# Reading a Nanobody Interface on a Marfavirus Protease Inhibitor

The target is a protease inhibitor from Marfavirus, shown here as a sequence that may be only one domain of it.

Target sequence: MSVTGKTFKLTDEKFKEYLGRYSTIAEVFVECNPTNLPFKVLACDEGGNILAIEIPGGKVLRADEDELSEYWCIFLDTAYNRDMPGFHLVEADPVVAPSEEETGYYVLTVNKDSKAILGPLTSKDAYEFAERQALNAVPEVVVQVLKIEATASVEVKFK

Starting nanobody sequence: QVQLQESGGGLVQAGGSLRLSCAASGRTFSDFLMGWFRQAPGKEREFVAAILIGSGNTYDADSVKGRFAISRDNAKNTVYLQMNSLKPEDTAVYYCAATENPQYKPEVRHFDYWGQGTQVTVSS

Co-folded model of the target and the binder:
């Protein structure tokens, strides 16, 4: 069973060891991830060894490339198996950008003869879309950003 | 601080089988990579197969895939190389090797501990 697509972080103990920069992997990892944020697994081999990861901010580390050219994997499969002595990767939630990653925002565009609603969106996307709509709209168009509170359920009125 | 002792080499006819053993003594860890290299006369030492002691995951050179199988017995601190469908070009000295740095590619320079080698000769 592959861990590709899952998100992990080093245990605090292992990250403290990495701060010593005793290996090229540790040095490179700490340089791009100095606070031990969760990273995403991009690729594994058939044995479950991790070949590539994505650090928050978009930096990708790949075994057999660049600074890691001497390595055939970044992490062994034992690193994320809690029953193995070499365990040091714990599954974690992905890093979420501040407040603007929350969805539940909608853009309502009202024209003389029509209404359109777009969503759910993040706050950032909703305000960016509303701004573009307003800049390109004729004068009688009203563009509003709406937030739907948590108790709402979706009911199809037209049925 | 790790000593490796090979056994099981010898003379075998083409198409035959042979099992090599490598017993490890001294300091051992569950994250060791152990395996086999071979060196034919006039050629550089080349990787054959390796096994991660902790997980049992294996890694084989393309030239031996489907014919050789590496395995372990952790209770005996021993790694085995089962060699089947042997060919004259498999003739070489086979070396057991181990490394504490299992993420490195399986190349001679990355292995820390070596056995003395055992001769395998495959006659036609």
């Amino acid at each position: 069973m592959s861990v590709t697509g899952k998100t992990f972080k080093l245990t605090d103990e292992k990250f403290k060891e990495y701060l010593g920069r005793y290996s090229t992997i540790a040095e490179v990892f700490v340089e791009c991830n100095p606070t031990n944020l969760p990273f995403k697994v991009l690729a594994c081999d058939e044995g479950g060894n991790i070949l590539a990861i994505e650090i928050p901010g978009g930096k990708v580390l790949r075994a057999d490339e660049d600074e890691l050219s001497e390595y055939w994997c970044i992490f062994l499969d034992t690193a994320y198996n809690r029953d193995m002595p070499g365990f040091h990767l714990v599954e974690a939630d992905p890093v979420v950008a501040p407040s603007e990653e929350e969805t539940g925002y909608y853009v309502l565009t009202v024209n003389k003869d029509s209404k359109a609603i777009l969503g759910p969106l993040t706050s950032k996307d909703a305000y960016e879309f509303a701004e573009r709509q307003a800049l390109n709209a004729v004068p009688e168009v009203v563009v509003q950003v709406l937030k739907i509170e948590a108790t709402a359920s979706v009911e199809v009125k037209f049925k | 601080q790790v000593q490796l002792q090979e056994s099981g080499g010898g003379l075998v006819q083409a198409g035959g089988s042979l099992r090599l053993s490598c017993a490890a003594s001294g300091r051992t860890f569950s994250d060791f990579l152990m395996g086999w290299f071979r060196q034919a006369p006039g050629k550089e030492r080349e990787f054959v197969a390796a096994i991660l002691i902790g997980s049992g995951n294996t890694y084989d050179a393309d030239s031996v895939k489907g014919r050789f199988a590496i395995s372990r017995d952790n209770a005996k601190n021993t790694v085995y190389l089962q060699m089947n469908s042997l060919k004259p070009e498999d003739t070489a000295v086979y070396y057991c090797a181990a490394t504490e740095n299992p993420q490195y590619k399986p190349e001679v320079r990355h292995f820390d501990y070596w056995g003395q080698g055992t001769q395998v000769t495959v006659s036609s």

Every structure here is a computed model, and each rise or fall in binding is a change in a structure prediction model's own score for the interface, not a laboratory measurement. Residues are numbered straight along each chain, not by an antibody scheme.

## CDR2 and the CDR3 tip, facing Trp72 and Asp77

Q: The starting nanobody is the first working design, the one each new variant is compared with. In this round it takes two mutations: Asn57Tyr in CDR2, the second binding loop, and Pro102Leu near the start of CDR3, the third. What happens?

A: Computed binding goes down sharply, so the working design stays as it is. In that design, the side chain of Asn57 hydrogen-bonds to the target's Asp77 and to the backbone of its Gly47. Pro102 rests on the target's Leu76, and its backbone hydrogen-bonds to Trp72. The variant's pose is too uncertain to show what replaces these contacts. Tyr is much bulkier than Asn and may not fit in its place, but Pro102Leu could equally be at fault.

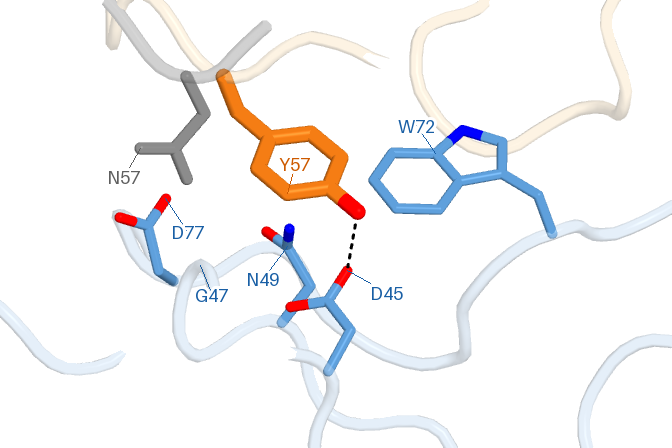
Close-up of Asn57Tyr, with the old side chain in gray, the new one in orange and target residues including Gly47, Trp72 and Asp77 in blue. Only one of the repeated predictions is pictured each time, with dashes for its possible hydrogen bonds; the description keeps to bonds found in a majority of the models.

Q: Two mutations now fall in CDR3: Tyr104Phe, which removes only a hydroxyl group, and Arg109His, further along the loop. Does either matter?

A: Computed binding holds about level, and neither mutation is kept. Tyr104 packs against the target's Glu70 and Tyr71 and hydrogen-bonds to Tyr71. Phe104 keeps the packing and loses the bond. Arg109 forms a salt bridge with Glu70, while His109 only grazes that residue. The retained aromatic ring may be what keeps position 104 working, though the pair could also hide effects that cancel out.

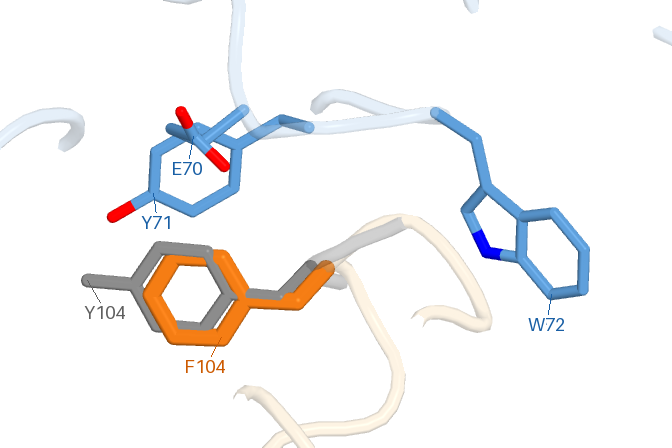
Close-up of Tyr104Phe beside target residues Glu70, Tyr71 and Trp72.

Q: What if three positions change at once: Ser30Arg in CDR1, the first binding loop, with Gln103Glu and Tyr104Thr in CDR3?

A: There is again little change in computed binding, and the working design carries on without them. Ser30 sits against the target's Pro85, but Arg30 finds no lasting partner. Glu103 gives up Gln103's packing on Ile25 and its side-chain bond to the backbone of Ile74. It still packs on Tyr71, Cys73 and Leu76, and its backbone still makes both hydrogen bonds to Trp72. Thr104 touches Tyr71 but no longer Glu70, and the hydrogen bond to Tyr71 is gone. So much lost contact might be expected to cost something; perhaps the surviving backbone bonds at 103 do much of the holding.

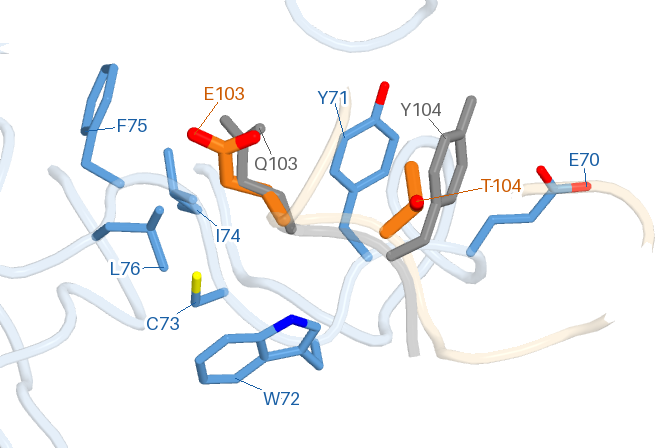
Close-up of Gln103Glu and Tyr104Thr, with target residues including Tyr71, Trp72 and Ile74.

Q: Ser55Ala in CDR2 trims away a hydroxyl, and Arg109Leu in CDR3 swaps a positive side chain for a greasy one. How does the pair fare?

A: Computed binding drops steeply, and both mutations are left behind. Ser55 makes only light contact with the target's Asp77, Thr78 and Met84, whereas Arg109 holds its salt bridge to Glu70. The variant's own contacts cannot be read with confidence. Losing the salt bridge is not a full answer, since His109 loses it too and its round stays level. Leu, however, offers Glu70 neither charge nor polarity, which may be the harsher change.

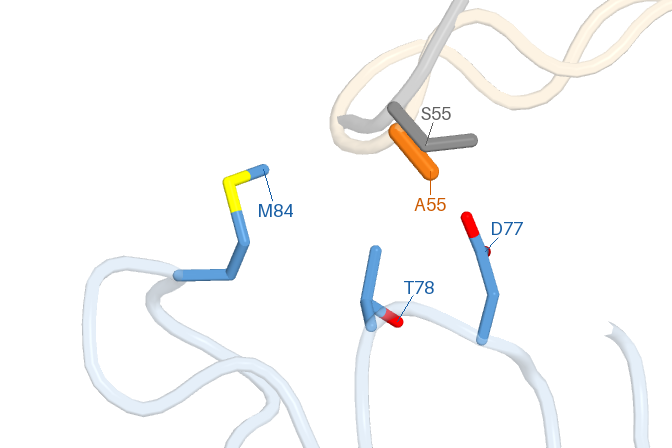
Close-up of Ser55Ala, laid onto the earlier design's pose, beside target residues Asp77, Thr78 and Met84.

## The CDR3 tip, and CDR2 beside Met84

Q: Three neighbors in CDR3 change together: Pro102Val, Gln103Glu and Tyr104Asn. Can the tip of the loop absorb that?

A: Not according to the model: computed binding falls a long way, and the working design is unchanged. At stake are Pro102's packing on Leu76 and its backbone bond to Trp72, Gln103's broad contact from Tyr71 to Leu76, and Tyr104's contacts with Glu70 and Tyr71. No trustworthy pose shows what remains. Gln103Glu has already appeared in a level round, so suspicion leans toward the other two. Val, like Leu before it, lacks proline's stiff ring, which may help hold the loop in shape.

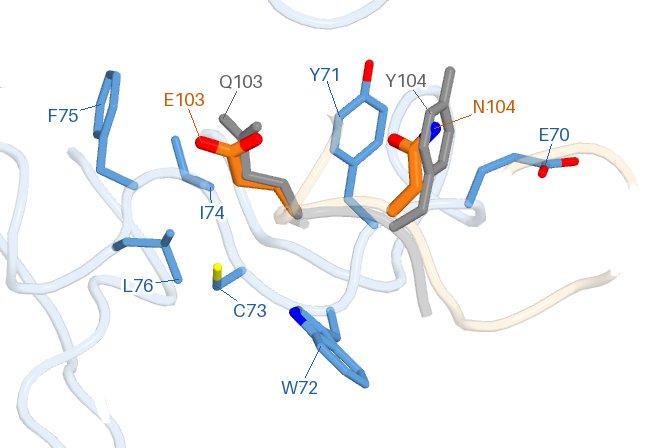
Close-up of Gln103Glu and Tyr104Asn, with target residues including Glu70, Tyr71 and Trp72.

Q: Next come Gly54Gln in CDR2, which adds a side chain where there was none, and Tyr104Asp in CDR3, which brings in a negative charge. Do they shift the balance?

A: Hardly: computed binding stays about where it was, and neither mutation is carried forward. Gly54 only skims the target's Met84, while Gln54 packs against Thr78, Met84 and Pro85. Asp104 still touches Tyr71 but loses Glu70 and the hydrogen bond to Tyr71. The unchanged Gln103 also stops packing on Tyr71. A negative Asp is a poor neighbor for the negative Glu70, so the new contacts at 54 may be offsetting a loss at 104.

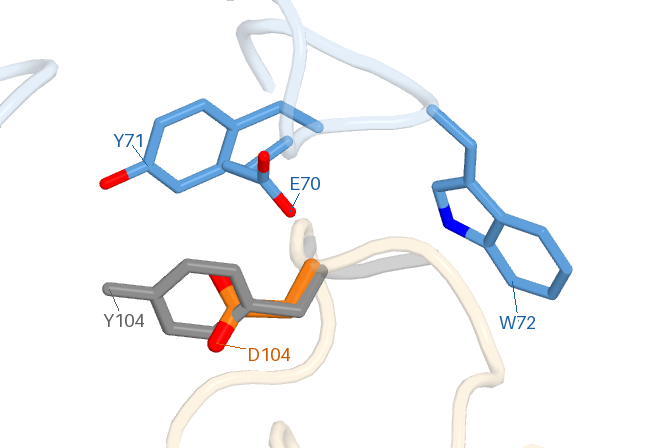
Close-up of Tyr104Asp beside target residues Glu70, Tyr71 and Trp72.

Q: Two large aromatic side chains enter CDR2: Leu52Phe and Ser55Trp. Is more surface better?

A: Here computed binding goes down, and the working design keeps Leu52 and Ser55. Yet the contacts grow. Leu52 packs on the target's Leu76, and Phe52 keeps that while adding Trp72. Trp55 lies against Asp77, Thr78, Asn81 and Met84, where Ser55 made only light contact. The contacts therefore do not explain the fall. One possibility is that a side chain as large as Trp is simply too big for position 55.

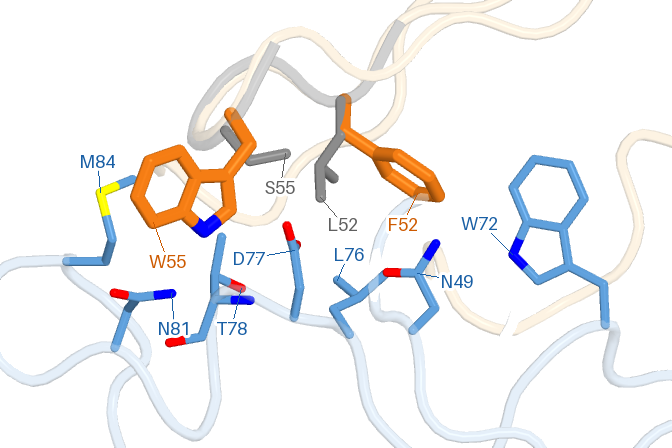
Close-up of Leu52Phe and Ser55Trp, with target residues including Trp72, Leu76, Thr78 and Met84.

Q: What about a medium-sized greasy side chain at the same spot, Ser55Leu, together with Ser30Gln in CDR1?

A: Computed binding again declines, and both mutations are dropped. Gln30 packs on the target's Pro85 just as Ser30 does. Leu55 gains real packing on Thr78 and Met84, though it no longer grazes Asp77. As before, added contact comes with a poorer result, and the contacts do not say why. A small polar residue may suit position 55 better than a greasy one, but Ser30Gln is not cleared.

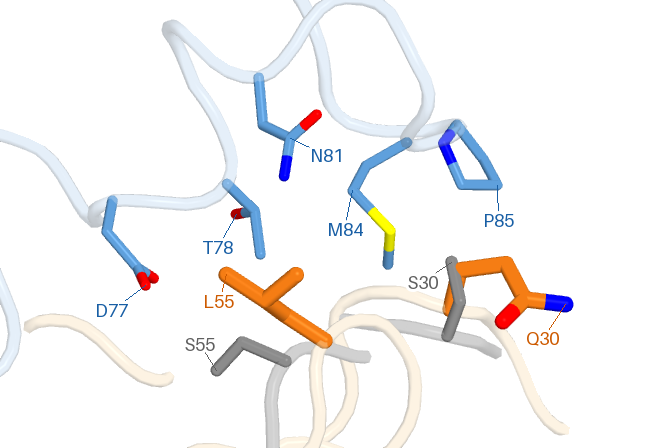
Close-up of Ser30Gln and Ser55Leu, with target residues including Thr78, Met84 and Pro85.

## The middle of CDR3, along Tyr71 to Ile74

Q: Asn57Asp in CDR2 joins Gln103Lys and Tyr104Leu in CDR3. Where does this trio lead?

A: Computed binding goes up, and all three mutations enter the working design. Position 57 looks worse on paper: both of Asn57's hydrogen bonds vanish, and Asp57 sits near the like-charged Asp77. Lys103 keeps its packing on Tyr71, Cys73 and Leu76, one backbone-to-backbone bond with Trp72 and the side-chain bond to Ile74's backbone, but loses Ile25 and the second bond to Trp72. Leu104 packs on Glu70 and Tyr71, and its backbone now bonds to Trp72. Greasy Leu against the ring of Tyr71 is a plausible source of the gain, though no variant isolates it.

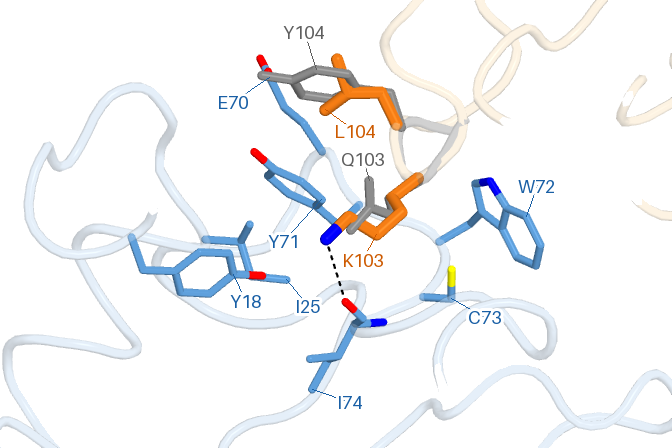
Close-up of Gln103Lys and Tyr104Leu, with target residues including Tyr71, Trp72 and Ile74.

Q: Starting from that new working design, Lys103Val and Leu104Phe make both positions hydrophobic. Does that help?

A: Computed binding goes down, so Lys103 and Leu104 remain. Val103 keeps the packing and the backbone-to-backbone bond with Trp72, but the side-chain bond to Ile74's backbone is gone. Phe104 still packs on Tyr71, while losing Glu70 and the backbone bond to Trp72. Val's side chain cannot hydrogen-bond at all, which may contribute. Glu103 gave up the same bond in a level round, however, so that loss need not be decisive.

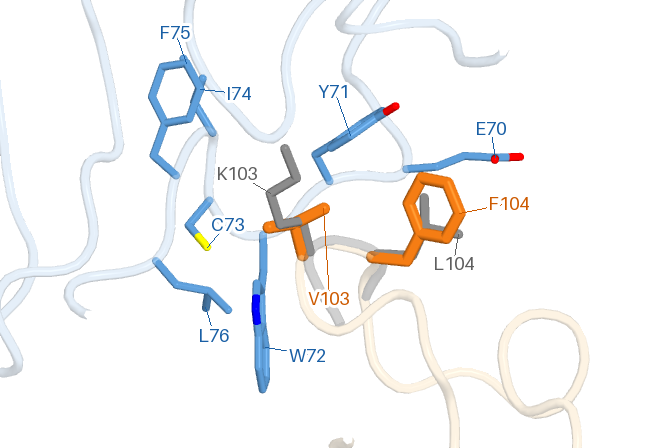
Close-up of Lys103Val and Leu104Phe, with target residues including Tyr71, Trp72 and Ile74.

Q: Leu104Met is a mild swap, and Lys105Phe, next door in CDR3, replaces a positive charge with a ring. What does the pair do?

A: It brings a steep loss in computed binding, and the working design stands. Lys105 is richly connected: it forms a salt bridge with the target's Asp64, its side chain bonds to the backbone of Ser69, its backbone pairs with that of Glu70, and it packs on Asp64, Glu70, Tyr71 and Trp72. No reliable pose shows the variant's contacts. Phe cannot form a salt bridge with Asp64, so it is the likelier culprit, since Met resembles Leu in size and greasiness.

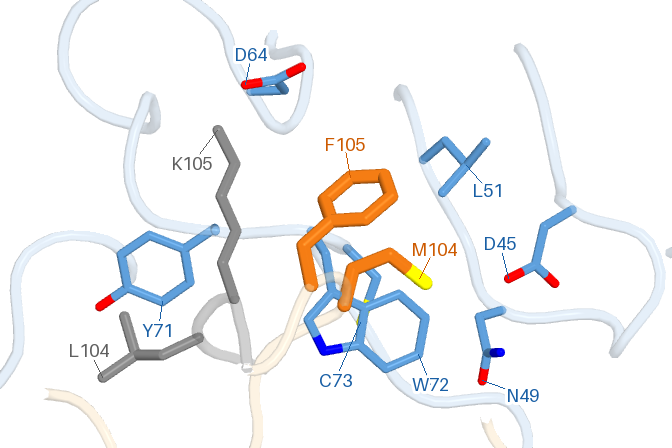
Close-up of Leu104Met and Lys105Phe, laid onto the earlier design's pose, with target residues including Asp64, Tyr71 and Trp72.

Q: Can a small polar residue stand in for that lysine? This round combines Lys103Val, Lys105Thr and Pro106Val, all in CDR3.

A: Computed binding again falls far, and none of the three is adopted. Lys103 and Lys105 have the contacts already described, while Pro106 has no lasting contact with the target. The new pose is too unsure to interpret. Thr is short and uncharged, so it cannot replace the salt bridge to Asp64, which may account for much of the drop. Lys103Val, already part of one decline, may add to it.

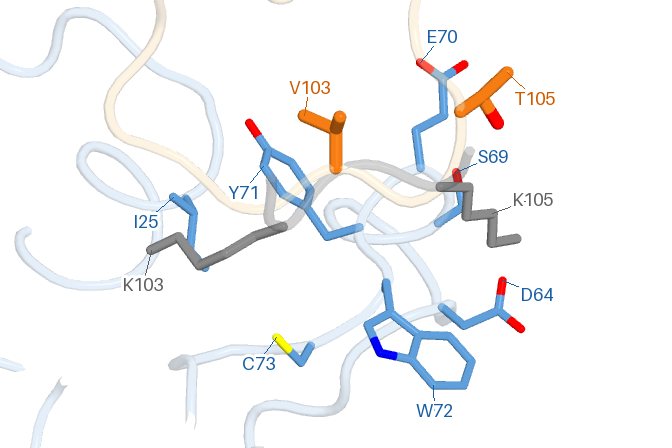
Close-up of Lys103Val and Lys105Thr, with target residues including Asp64, Ser69, Glu70 and Trp72.

## CDR2 and both ends of CDR3

Q: Ser55Asp puts a negative charge into CDR2, and Arg109Ser takes a positive one out of CDR3. What is the result?

A: Computed binding goes down, and the working design is untouched. Asp55 packs on Thr78 but lies close to Asp77, which is also negative. Ser109 has no steady contact, so the salt bridge from Arg109 to Glu70 disappears. Both changes make the charges less favorable beside an acidic target residue, a reasonable explanation that does not reveal which one matters more.

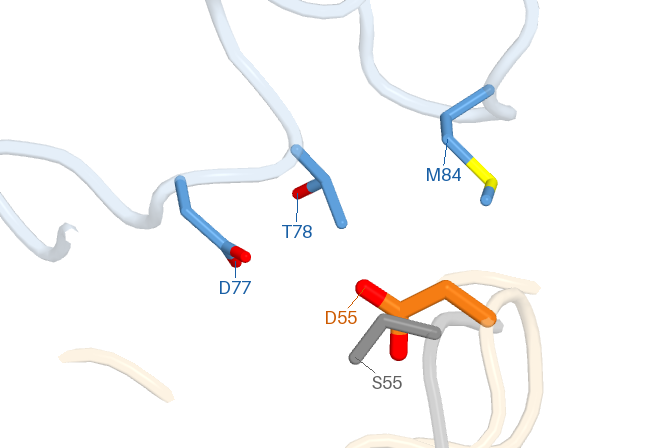
Close-up of Ser55Asp beside target residues Asp77, Thr78 and Met84.

Q: Leu52Trp brings an aromatic side chain back to CDR2, and Lys103Asn shortens the one at the CDR3 tip. How do they do?

A: Computed binding goes up, and both join the working design. Trp52 keeps Leu76 and adds the target's Trp72. Asn103 lets go of Leu76 but holds Tyr71, Cys73, the backbone pairing with Trp72 and the bond to Ile74's backbone. Elsewhere, Asp31 in CDR1 now touches Gly86, while Tyr59 no longer packs on Trp72 and Leu104 loses its backbone bond to it. Aromatic packing between the two tryptophans may drive the gain. Phe52 also reached Trp72 in a losing round, but there it came with Ser55Trp.

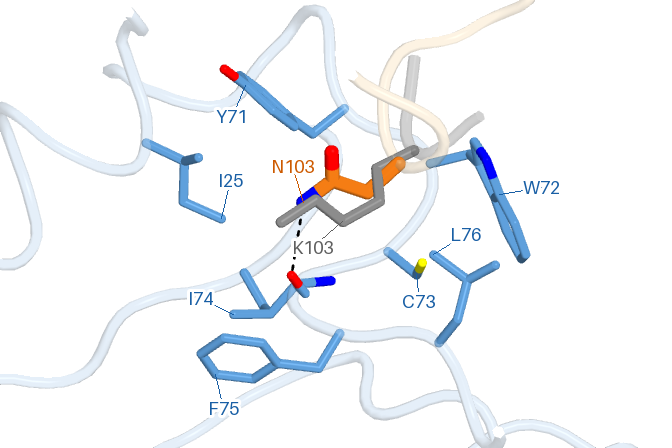
Close-up of Lys103Asn, with target residues including Tyr71, Trp72, Cys73 and Ile74.

Q: Ser55Asp returns, this time alongside Asn103Tyr. Does the new background change its fortunes?

A: Computed binding plunges, and the working design keeps Ser55 and Asn103. Ser55 makes only faint contact with Thr78 and Met84, while Asn103 has the packing and hydrogen bonds just described. The variant has no dependable pose. Tyr is far larger than Asn and may not fit at 103, but Ser55Asp has now featured in two declines and shares the suspicion.

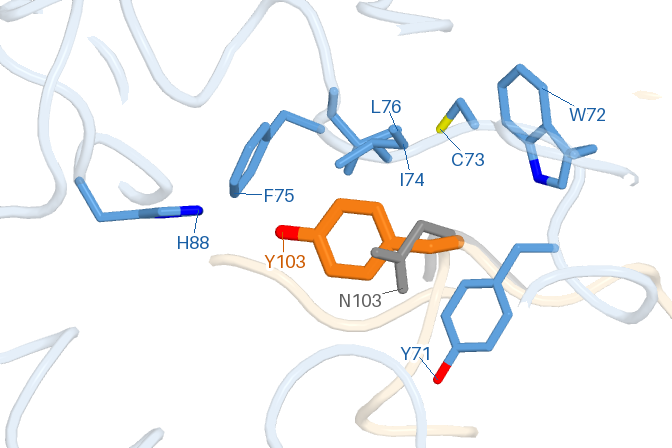
Close-up of Asn103Tyr, with target residues including Tyr71, Trp72, Ile74 and His88.

Q: The last pair sits at opposite ends of CDR3: Asn101Glu and His110Asn. What do they change?

A: Computed binding goes up, and both mutations are kept. Asn101 barely meets the target's Ser23, whereas Glu101 packs on it and hydrogen-bonds to Tyr71. Asn110 retains His110's hydrogen bond to Glu70 but not its packing. Leu104 regains its backbone bond to Trp72, and Arg109 adds packing on Glu70 to its salt bridge. The new polar link to Tyr71 is a likely contributor, though the two mutations are never separated.

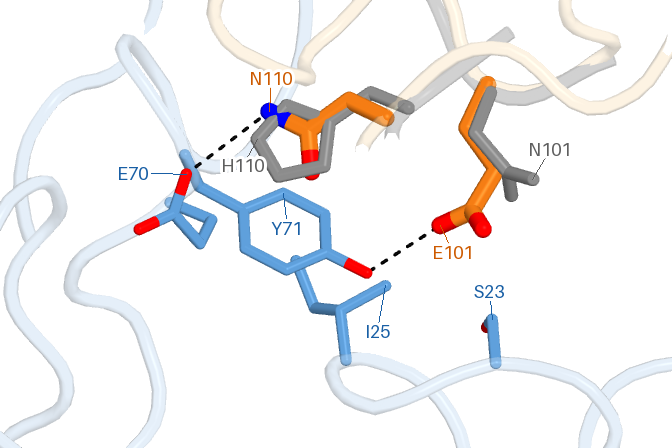
Close-up of Asn101Glu and His110Asn beside target residues Ser23, Ile25, Glu70 and Tyr71.

## The finished interface

This last working design is the best overall, with computed binding far above the start. It carries Leu52Trp, Asn57Asp, Asn101Glu, Gln103Asn, Tyr104Leu and His110Asn.

Final nanobody sequence: QVQLQESGGGLVQAGGSLRLSCAASGRTFSDFLMGWFRQAPGKEREFVAAIWIGSGDTYDADSVKGRFAISRDNAKNTVYLQMNSLKPEDTAVYYCAATEEPNLKPEVRNFDYWGQGTQVTVSS

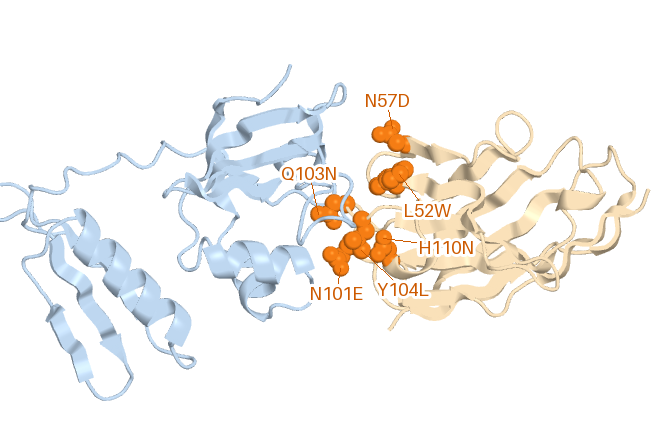
The whole final complex, with the target in pale blue, the binder in pale orange and the side chains that differ from the start as orange spheres.

## What this target wants from a binder

The predictions favor a CDR3 that runs along the target from Ser69 to Ile74. At 105 they favor lysine, whose positive charge meets Asp64; both rounds that replace it fall sharply. They also favor keeping Pro102, since both rounds without it do the same. Position 103 seems to want a polar side chain that can reach Ile74's backbone: Asn and Lys appear in gains, Val and Tyr only in losses. Position 104 is more forgiving, with Leu in the best design.

In CDR2, the predictions favor Trp at 52, against Trp72 and Leu76, and the original Ser at 55. Ala, Leu, Trp and Asp at 55 all appear only in declines, though always with a partner mutation. Asp57 belongs to the best design despite its like-charged neighbor Asp77, so its own value is unclear.

Around Glu70, a positive Arg109 looks safest: Leu and Ser there accompany losses, while His comes through level. Glu101 and Asn110 arrive together in a gain, so their credit is shared. What to avoid, on this evidence, is uncharged residues at 105, bulk at 55 or 103, and the assumption that more contact means stronger predicted binding. Glu107, close to the like-charged Glu70, is never varied and remains an open question.